Designing a minibinder against UPF0102 protein AKN88_09370

The target is UPF0102 protein AKN88_09370 from Thiopseudomonas alkaliphila, or possibly one domain of it. Its site takes in the N-terminal tail, the helix that follows and strands near the C-terminus.

Target sequence: MQPPNTRQLGQHYEVLAAQYLQRAGLALLQTNWSCRYGEIDLICGQDNLLIFVEVRFRRHHQWGGALESITALKQQKLTRSAQAFLQQHPHYQHLACRFDAVFISKMPDNSLDFNWIENAFGV

Starting binder, 66 residues: MIKLIAKIEYENDNGIVIGRFEEDGIPADGIIYYDDDEDEYMIALFDDDDPNKAKQFPLEDLEEEE

The predicted pose of the binder on its target:
């Protein structure tokens, strides 16, 4: 296998998060959905809930720095992108919406740790 | 010793394989992906006892079947 190009590198961690969420029972509806306001890493569904997911990856040799929160600017971009998604997909407009985050950490023993934060920022 | 038992989904352009694997005879859900830190393809196998954990292996640990 050849290494992926630079544009695809972040998508590999998003696929890890997608598989993690599907194993937890969420339906995967879209990945890397883009519009003029930004990108949404994952869009998932569960019963009456539409879930927009931000994926973050952290290497163990980067530990010691402050854990990055989802900034107000990123939250605004995600909200605008979610609104655009709903405009293009009317059949989802009746669902309640939620914004989650999945943090993937590479541990010192080379294992992966998944931290799923429901309602990562407020509605 | 890691074997791929069944493919569920893959994306050839990115080299991603999602499927059912076997580690020393023990089945596990897993994924082949590119790890920037190791600069190589890796196999992640999800832990049955802790859904928030996965083990990683270099792709060389995968045995070819066929």
């Amino acid at each position: 296998m050849q290494p992926p190009n630079t544009r695809q590198l972040g998508q590999h961690y998003e696929v890890l998060a997608a598989q993690y969420l599907q194993r937890a029972g969420l339906a995967l509806l879209q990945t890397n959905w883009s519009c003029r306001y930004g990108e949404i890493d994952l869009i998932c569904g569960q019963d009456n809930l539409l879930i927009f997911v931000e994926v973050r990856f952290r290497r163990h040799h980067q530990w010691g720095g402050a854990l990055e929160s989802i900034t107000a600017l990123k939250q605004q971009k995600l909200t605008r992108s979610a609104q655009a998604f709903l405009q293009q997909h009317p059949h989802y407009q009746h669902l309640a919406c939620r914004f989650d985050a999945v943090f993937i950490s590479k541990m010192p023993d080379n294992s992966l740790d998944f931290n799923w934060i429901e309602n990562a920022f407020g509605v | 010793m890691i074997k791929l038992i069944a493919k569920i989904e893959y994306e050839n352009d990115n080299g991603i394989v999602i499927g059912r694997f076997e580690e020393d005879g023990i089945p596990a859900d897993g994924i082949i992906y590119y790890d920037d830190d190791e600069d190589e393809y890796m196999i992640a196998l999800f832990d049955d006892d802790d859904p928030n954990k996965a083990k990683q292996f270099p792709l060389e640990d995968l045995e070819e079947e066929e």

All structures and changes in binding here are predictions, not measurements. Each round mutates the template, the best design so far, and is compared with it. Mutated residues are always the binder's, and the partners they contact are the target's.

1. In the model, do asparagine in place of Tyr33, valine in place of Asp36 and methionine in place of Leu59 tighten or loosen the complex? They tighten it, and this becomes the template. On strand 3, Asn33 keeps contact with Leu16 and adds His12. Loop residue Val36 gives up a backbone hydrogen bond to Tyr13 but packs against Leu9 and Arg59, plausibly suiting greasy Leu9 better than aspartate does. Met59 makes no lasting contact.

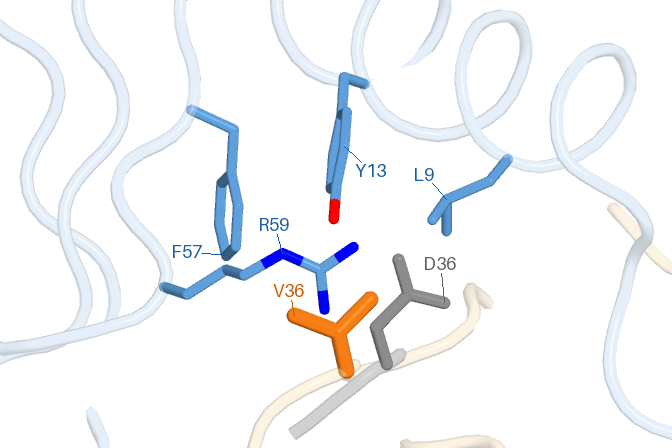
Valine in place of Asp36 near target Leu9, Tyr13, Phe57 and Arg59, with the old side chain gray, the new orange and the target's residues blue. Each close-up shows one of several predicted models, with close polar atoms joined by dashes; some don't hold up in repeat predictions, and the text doesn't count them.

2. Do histidine in place of Glu38, asparagine in place of Tyr41 and methionine in place of Ala54 sacrifice predicted binding strength? Yes, severely, and the variant cannot be placed reliably. In the template, Glu38 forms a salt bridge with Lys106, Tyr41 on strand 4 holds the target's tail, and Ala54 on strand 5 pairs backbones with Leu112. Disturbing any of these could be responsible.

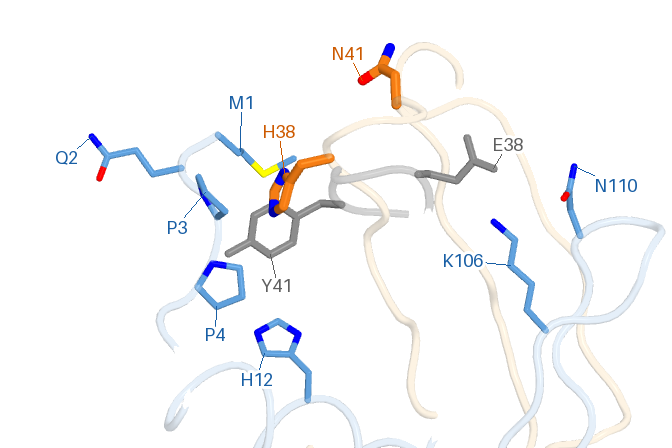
Asn41 and His38, overlaid on the template's pose, near target Met1, Gln2, His12 and Lys106.

3. How does predicted binding respond to asparagine in place of Asp35, aspartate in place of Val36 and glutamate in place of Ala54? It is badly impaired, leaving the pose uncertain. Neutral Asn35 cannot reproduce the salt bridge from strand 3 to Lys106. Asp36 is present in the starting design, so it seems unlikely to explain the collapse alone.

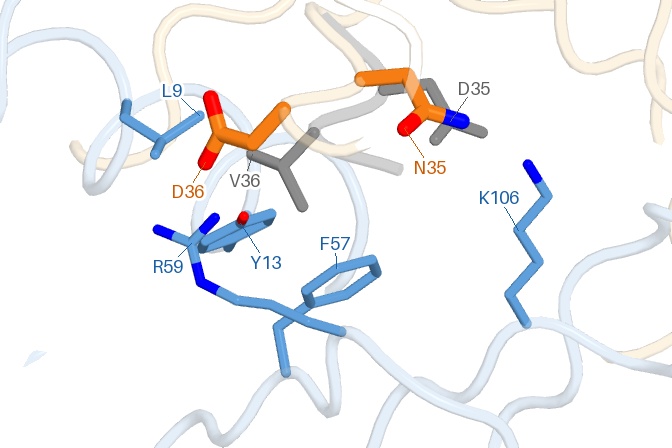
Asp36 and Asn35, overlaid on the template's pose, near target Leu9, Arg59 and Lys106.

4. With leucine in place of Ile18, tyrosine in place of Asp47 and isoleucine in place of Ala54, does the modelled binder hold on as well? No, far less well. On strand 2, Leu18 loses Val15 and only grazes Gln19, while position 47 stays at the fringe. Ile54 keeps its backbone bond and adds Phe114, so extra contact need not mean a better fit.

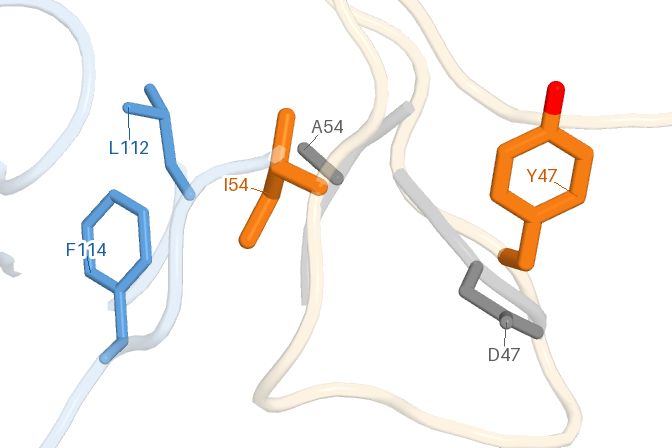
Ile54 and Tyr47, with target Leu112 and Phe114.

5. Do lysine in place of Ile18, glutamate in place of Asp35 and tyrosine in place of Asn52 tighten or loosen the computed complex? They loosen it greatly, and no dependable pose emerges. The template's loop residue Asn52 hydrogen-bonds to Tyr20 and pairs backbones with Phe114, a spot that a ring may crowd. Lys18 also puts charge where isoleucine meets nonpolar Val15.

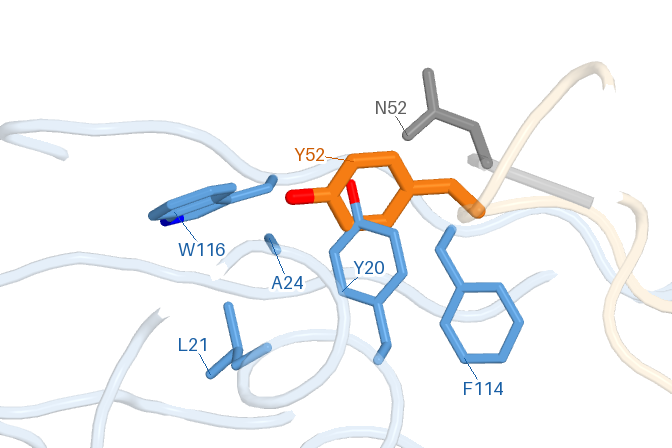
Tyr52, overlaid on the template's pose, near target Tyr20 and Phe114.

6. Is predicted strength sacrificed with tyrosine in place of Asp29, isoleucine in place of Phe46 and valine in place of Gln56? Yes, heavily, with the pose left in doubt. Tyrosine cannot replace the salt bridge from Asp29, on strand 3, to Arg23. Isoleucine probably cannot span Gln19, Tyr20, Arg23 and Phe114 as Phe46 does from strand 4.

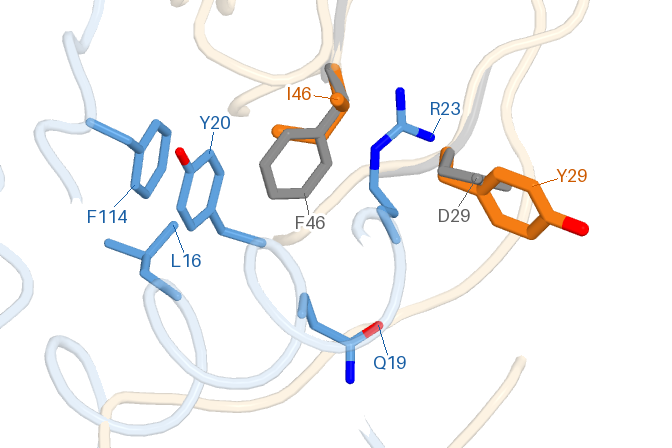
Ile46 and Tyr29, overlaid on the template's pose, near target Gln19, Tyr20, Arg23 and Phe114.

7. What is the predicted effect of glutamate in place of Asn33, arginine in place of Phe46 and glutamate in place of Pro51? Binding is greatly impaired, and the placement is unreliable. Pro51 hardly reaches the target, so suspicion falls on the other two: Glu33 would bring charge against Leu16, and Arg46 would face like-charged Arg23.

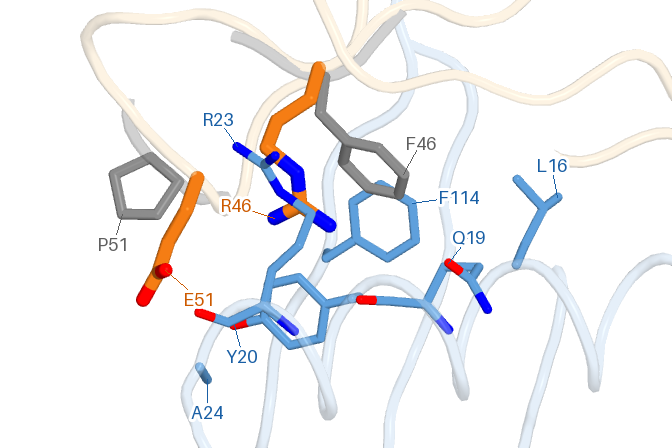
Arg46 and Glu51, overlaid on the template's pose, near target Tyr20, Arg23 and Phe114.

8. With phenylalanine in place of Asn33, asparagine in place of Asp50 and leucine in place of Gln56, is the predicted hold as good? Yes, and even better, giving a new template. Phe33 reaches Tyr13 and Leu112 as well as Leu16. On strand 5, Leu56 keeps Leu112, extends its packing to Lys106, Asn110 and Ser111, and pairs backbones with Asn110. Position 50 stays clear of the target, so added hydrophobic burial is the likely gain.

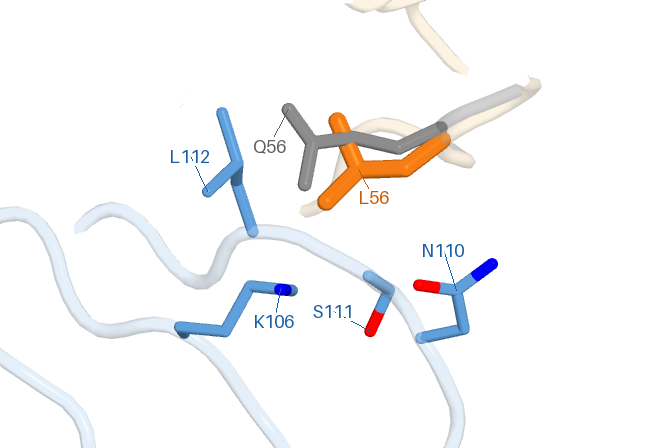
Leucine in place of Gln56, with target Lys106, Asn110, Ser111 and Leu112.

9. Do phenylalanine in place of Glu11, arginine in place of Ile18 and serine in place of Asp48 tighten or loosen the modelled complex? They loosen it. Loop residue Phe11 gains Val15, but Arg18 lets go of it while adding a hydrogen bond to Gln22. Ser48 loses a salt bridge to Arg23. The new contacts apparently do not repay the losses.

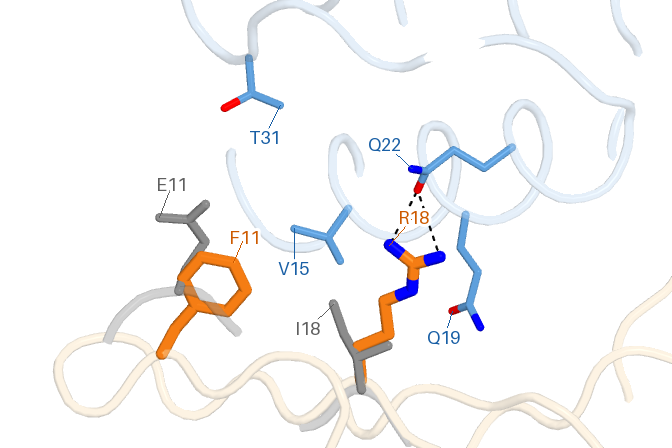
Arg18 and Phe11, with target Val15, Gln19 and Gln22.

10. Do valine in place of Glu11, valine in place of Ile18 and glutamate in place of Asp48 sacrifice computed strength? No, it is roughly preserved, and the template stays. Val11 picks up Val15 as Val18 releases it, perhaps an even trade. Glu48 also loses the bridge to Arg23, suggesting that this one is dispensable.

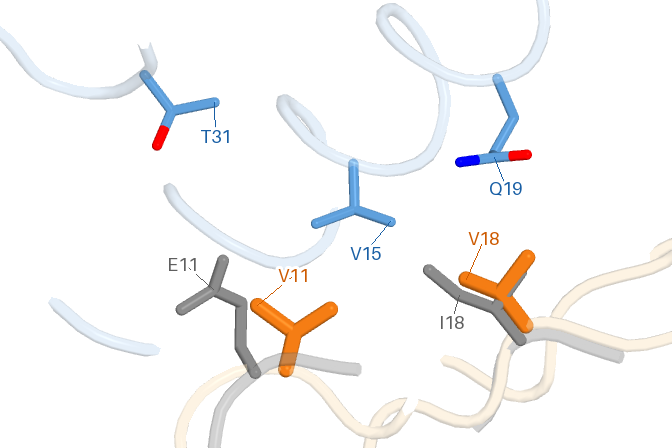
Val18 and Val11, with target Val15 and Gln19.

11. How does predicted binding fare with serine in place of Ile16, arginine in place of Asp29 and leucine in place of Asn52? It is sharply impaired. Loop residue Ser16 keeps His12 but loses Val15. Arg29 reverses the charge that paired with Arg23 and loses contact. Leu52 retains its backbone pairing but cannot hydrogen-bond to Tyr20.

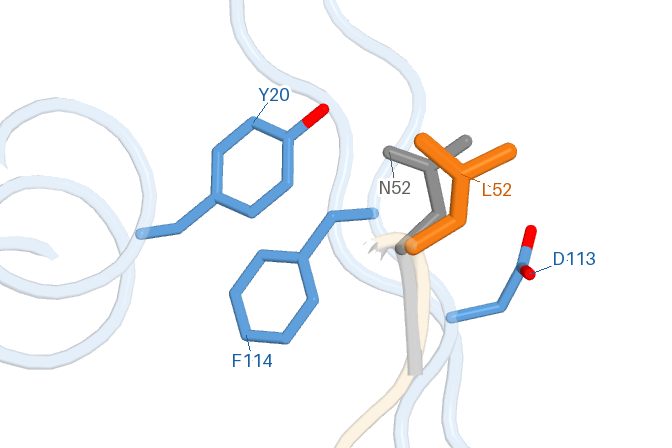
Leucine in place of Asn52, with target Tyr20, Asp113 and Phe114.

12. With aspartate in place of Asn14, glutamate in place of Val36 and valine in place of Asp48, does the modelled binder hold on as well? No, less well. Loop residue Asp14 drops a hydrogen bond to Gln11, and Val48 loses Arg23. Glu36 gains a salt bridge to Arg59 but gives up Phe57 and the backbone bond to Tyr13 that valine makes in this template, probably a poor exchange.

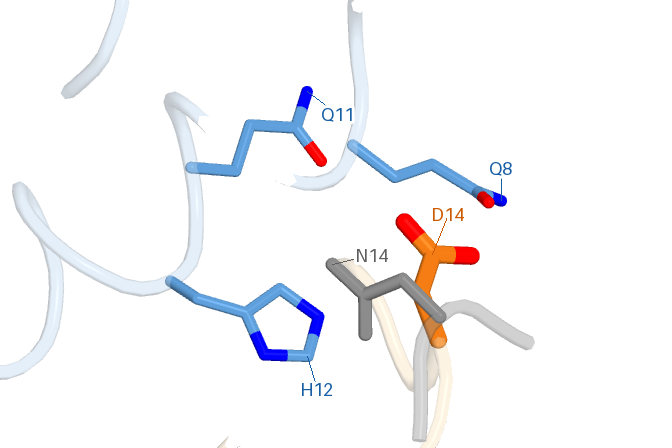
Aspartate in place of Asn14, with target Gln8, Gln11 and His12.

13. Do alanine in place of Ile18, glutamate in place of Val36 and tryptophan in place of Tyr41 tighten or loosen the predicted complex? They loosen it. Ala18 only brushes Val15 and Gln19, and Glu36 retains just Leu9. Trp41 still grips the tail and adds Pro4, so the thinner packing at the other two positions is the likelier cause.

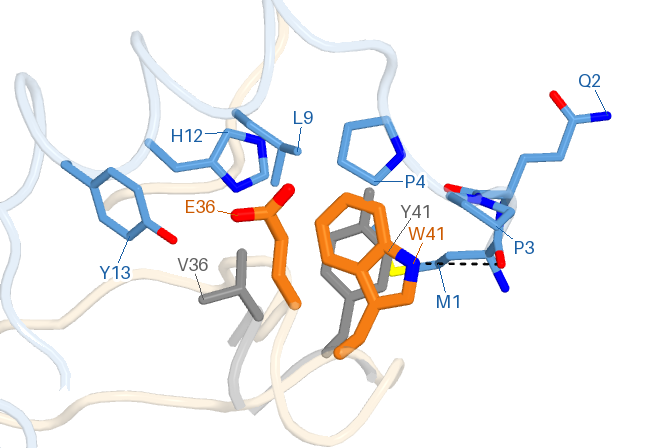
Trp41 and Glu36, with target Met1, Gln2, Pro4, Leu9 and His12.

14. Is modelled strength sacrificed with tyrosine in place of Asn14, tryptophan in place of Asp35 and tyrosine in place of Leu56? Yes, a great deal. Tyr14 loses hydrogen bonds to Gln11 and His12, Trp35 swaps the Lys106 salt bridge for packing, and Tyr56 no longer pairs backbones with Asn110. Bulk seems a poor substitute for these polar links.

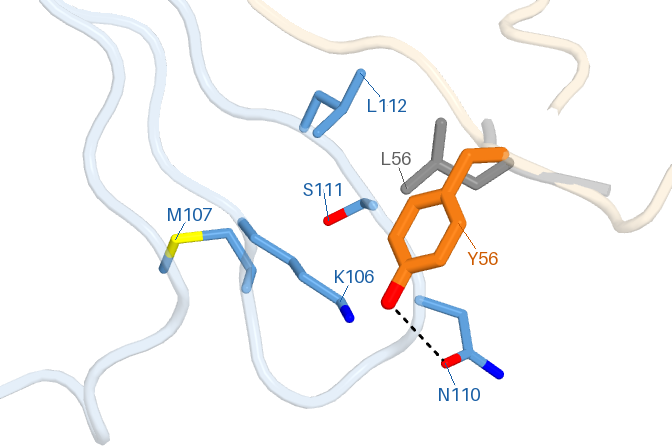
Tyrosine in place of Leu56, with target Lys106, Asn110, Ser111 and Leu112.

15. What happens to predicted binding with isoleucine in place of Tyr34, lysine in place of Asp37 and leucine in place of Ala54? It is strongly impaired. On strand 3, Ile34 loses Pro3 and backbone bonds to His12 and Tyr13. Loop residue Lys37 gives up hydrogen bonds to His60 and probably repels Arg59. Leu54 adds Phe114, again without rescuing the design.

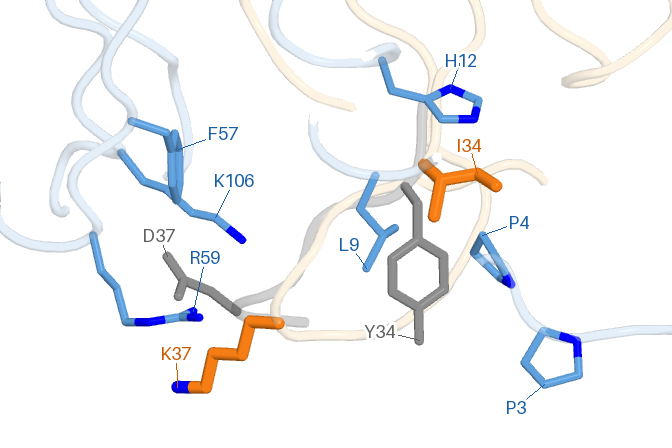
Ile34 and Lys37, with target Pro3, Pro4, Leu9, His12 and Arg59.

16. With lysine in place of Glu11, alanine in place of Ile16 and valine in place of Ile31, is the computed hold as good? Yes, better still, and this becomes the template. Ala16 and, on strand 3, Val31 keep their helix contacts, and Ala16 adds a backbone bond to His12. Lys11 now lies along the strand from Leu28 to Thr31, while binder Tyr10 gains Val15, Ala18 and Leu28. The smaller side chains may let this loop settle closer.

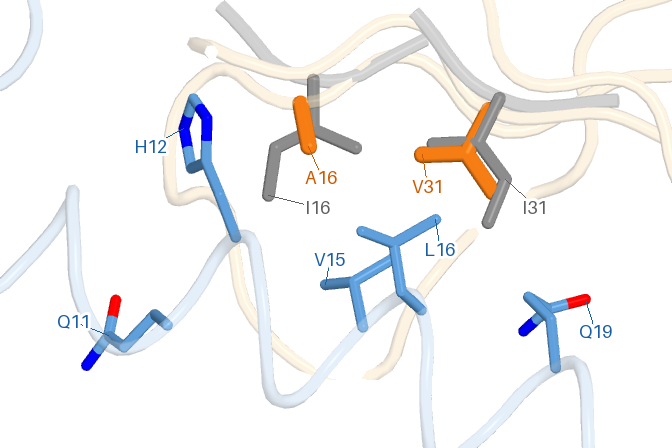
Val31 and Ala16, with target His12, Val15, Leu16 and Gln19.

17. Do lysine in place of Tyr10, tyrosine in place of Phe33 and serine in place of Glu60 tighten or loosen the modelled complex? Neither; it is about the same, and the template stays. Tyr33 keeps phenylalanine's partners, and position 60 remains out of contact. Lys10 retains only Val15, and binder Lys11 loses most of its strand contacts, so that extension may be optional.

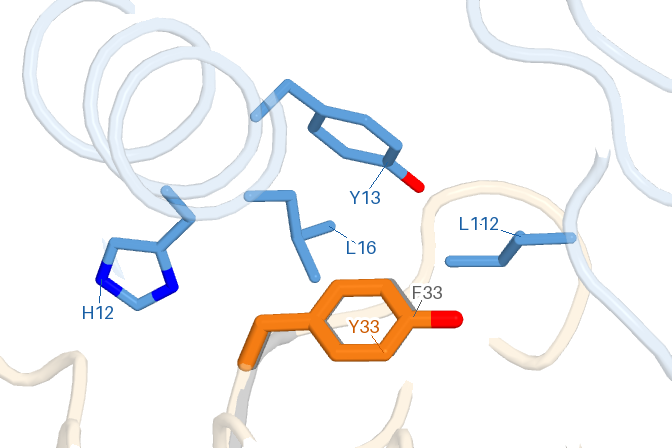
Tyrosine in place of Phe33, with target His12, Tyr13, Leu16 and Leu112.

18. Do tryptophan in place of Tyr10, isoleucine in place of Phe33 and serine in place of Glu38 sacrifice predicted strength? Yes, some is lost. Trp10 keeps tyrosine's partners, but Ile33 no longer reaches Tyr13 or Leu112, a likely cost. Ser38 loses the Lys106 salt bridge, although binder Asp37 gains one.

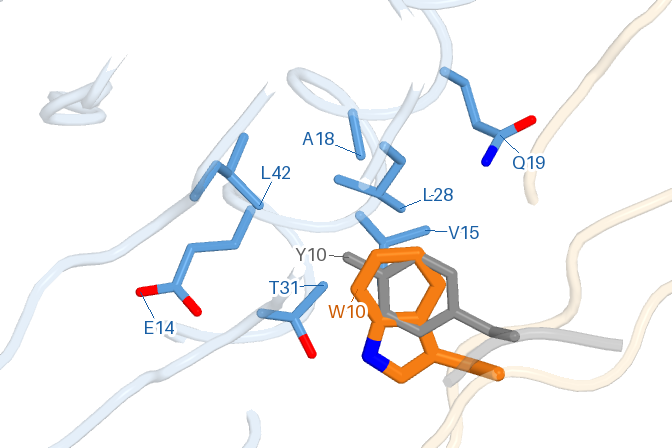
Tryptophan in place of Tyr10, with target Val15, Ala18, Leu28 and Thr31.

19. What is the predicted result of glutamate in place of Ala16, phenylalanine in place of Asp29 and leucine in place of Tyr34? Binding is badly impaired, with no trustworthy pose. Glu16 would put charge beside Val15, Phe29 cannot form the Arg23 salt bridge, and Leu34 removes the ring lying against Pro3, Pro4 and Leu9. Their separate costs are unknown.

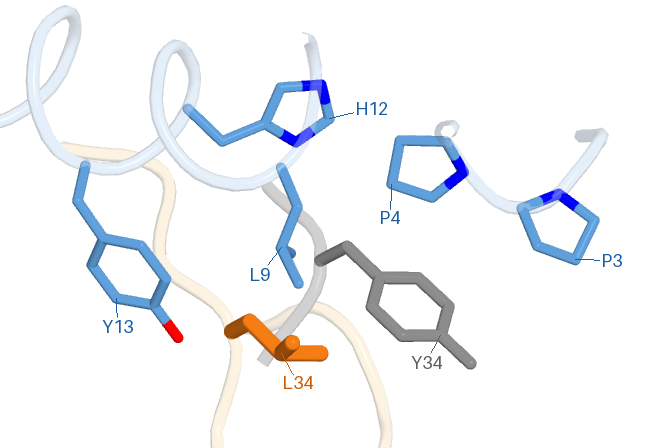
Leu34, overlaid on the template's pose, near target Pro3, Pro4, Leu9, His12 and Tyr13.

The best design comes from round 16 and carries the mutations of rounds 1, 8 and 16. It is predicted to bind far better than the start, with a confidently modelled interface.

Final binder: MIKLIAKIEYKNDNGAVIGRFEEDGIPADGVIFYDVDEDEYMIALFDDDNPNKAKLFPMEDLEEEE

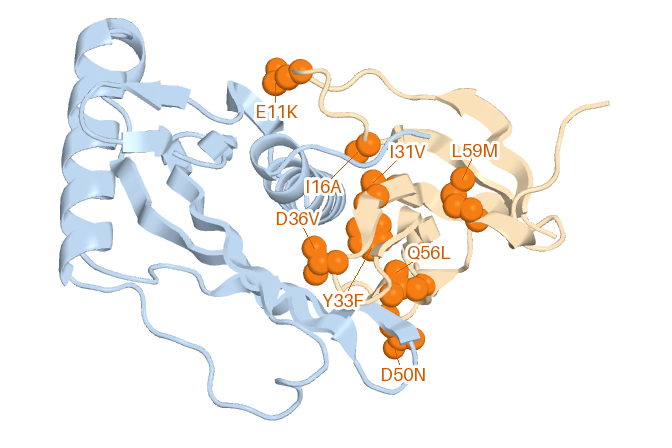
The final complex, with the target pale blue, the binder pale orange and side chains that differ from the start as orange spheres.

What does this target want? Because mutations always come in groups, each preference is an inference. The predictions favor aromatic rings at binder positions 33, 34, 41 and 46, covering the target's helix and tail. They favor compact nonpolar residues at 16, 18, 31 and 36, and leucine at 56 beside target Leu112. Binder Ala54 and Asn52 pair with the target's backbone, and every variant that enlarges or replaces them fares much worse.

The predictions also favor keeping binder Asp29 opposite target Arg23, and the acidic run of Asp35, Asp37 and Glu38 near target Lys106 and Arg59. They argue against positive charge facing those basic residues, charge at binder positions 16, 18 or 36, and extra bulk that costs a salt bridge or a backbone hydrogen bond.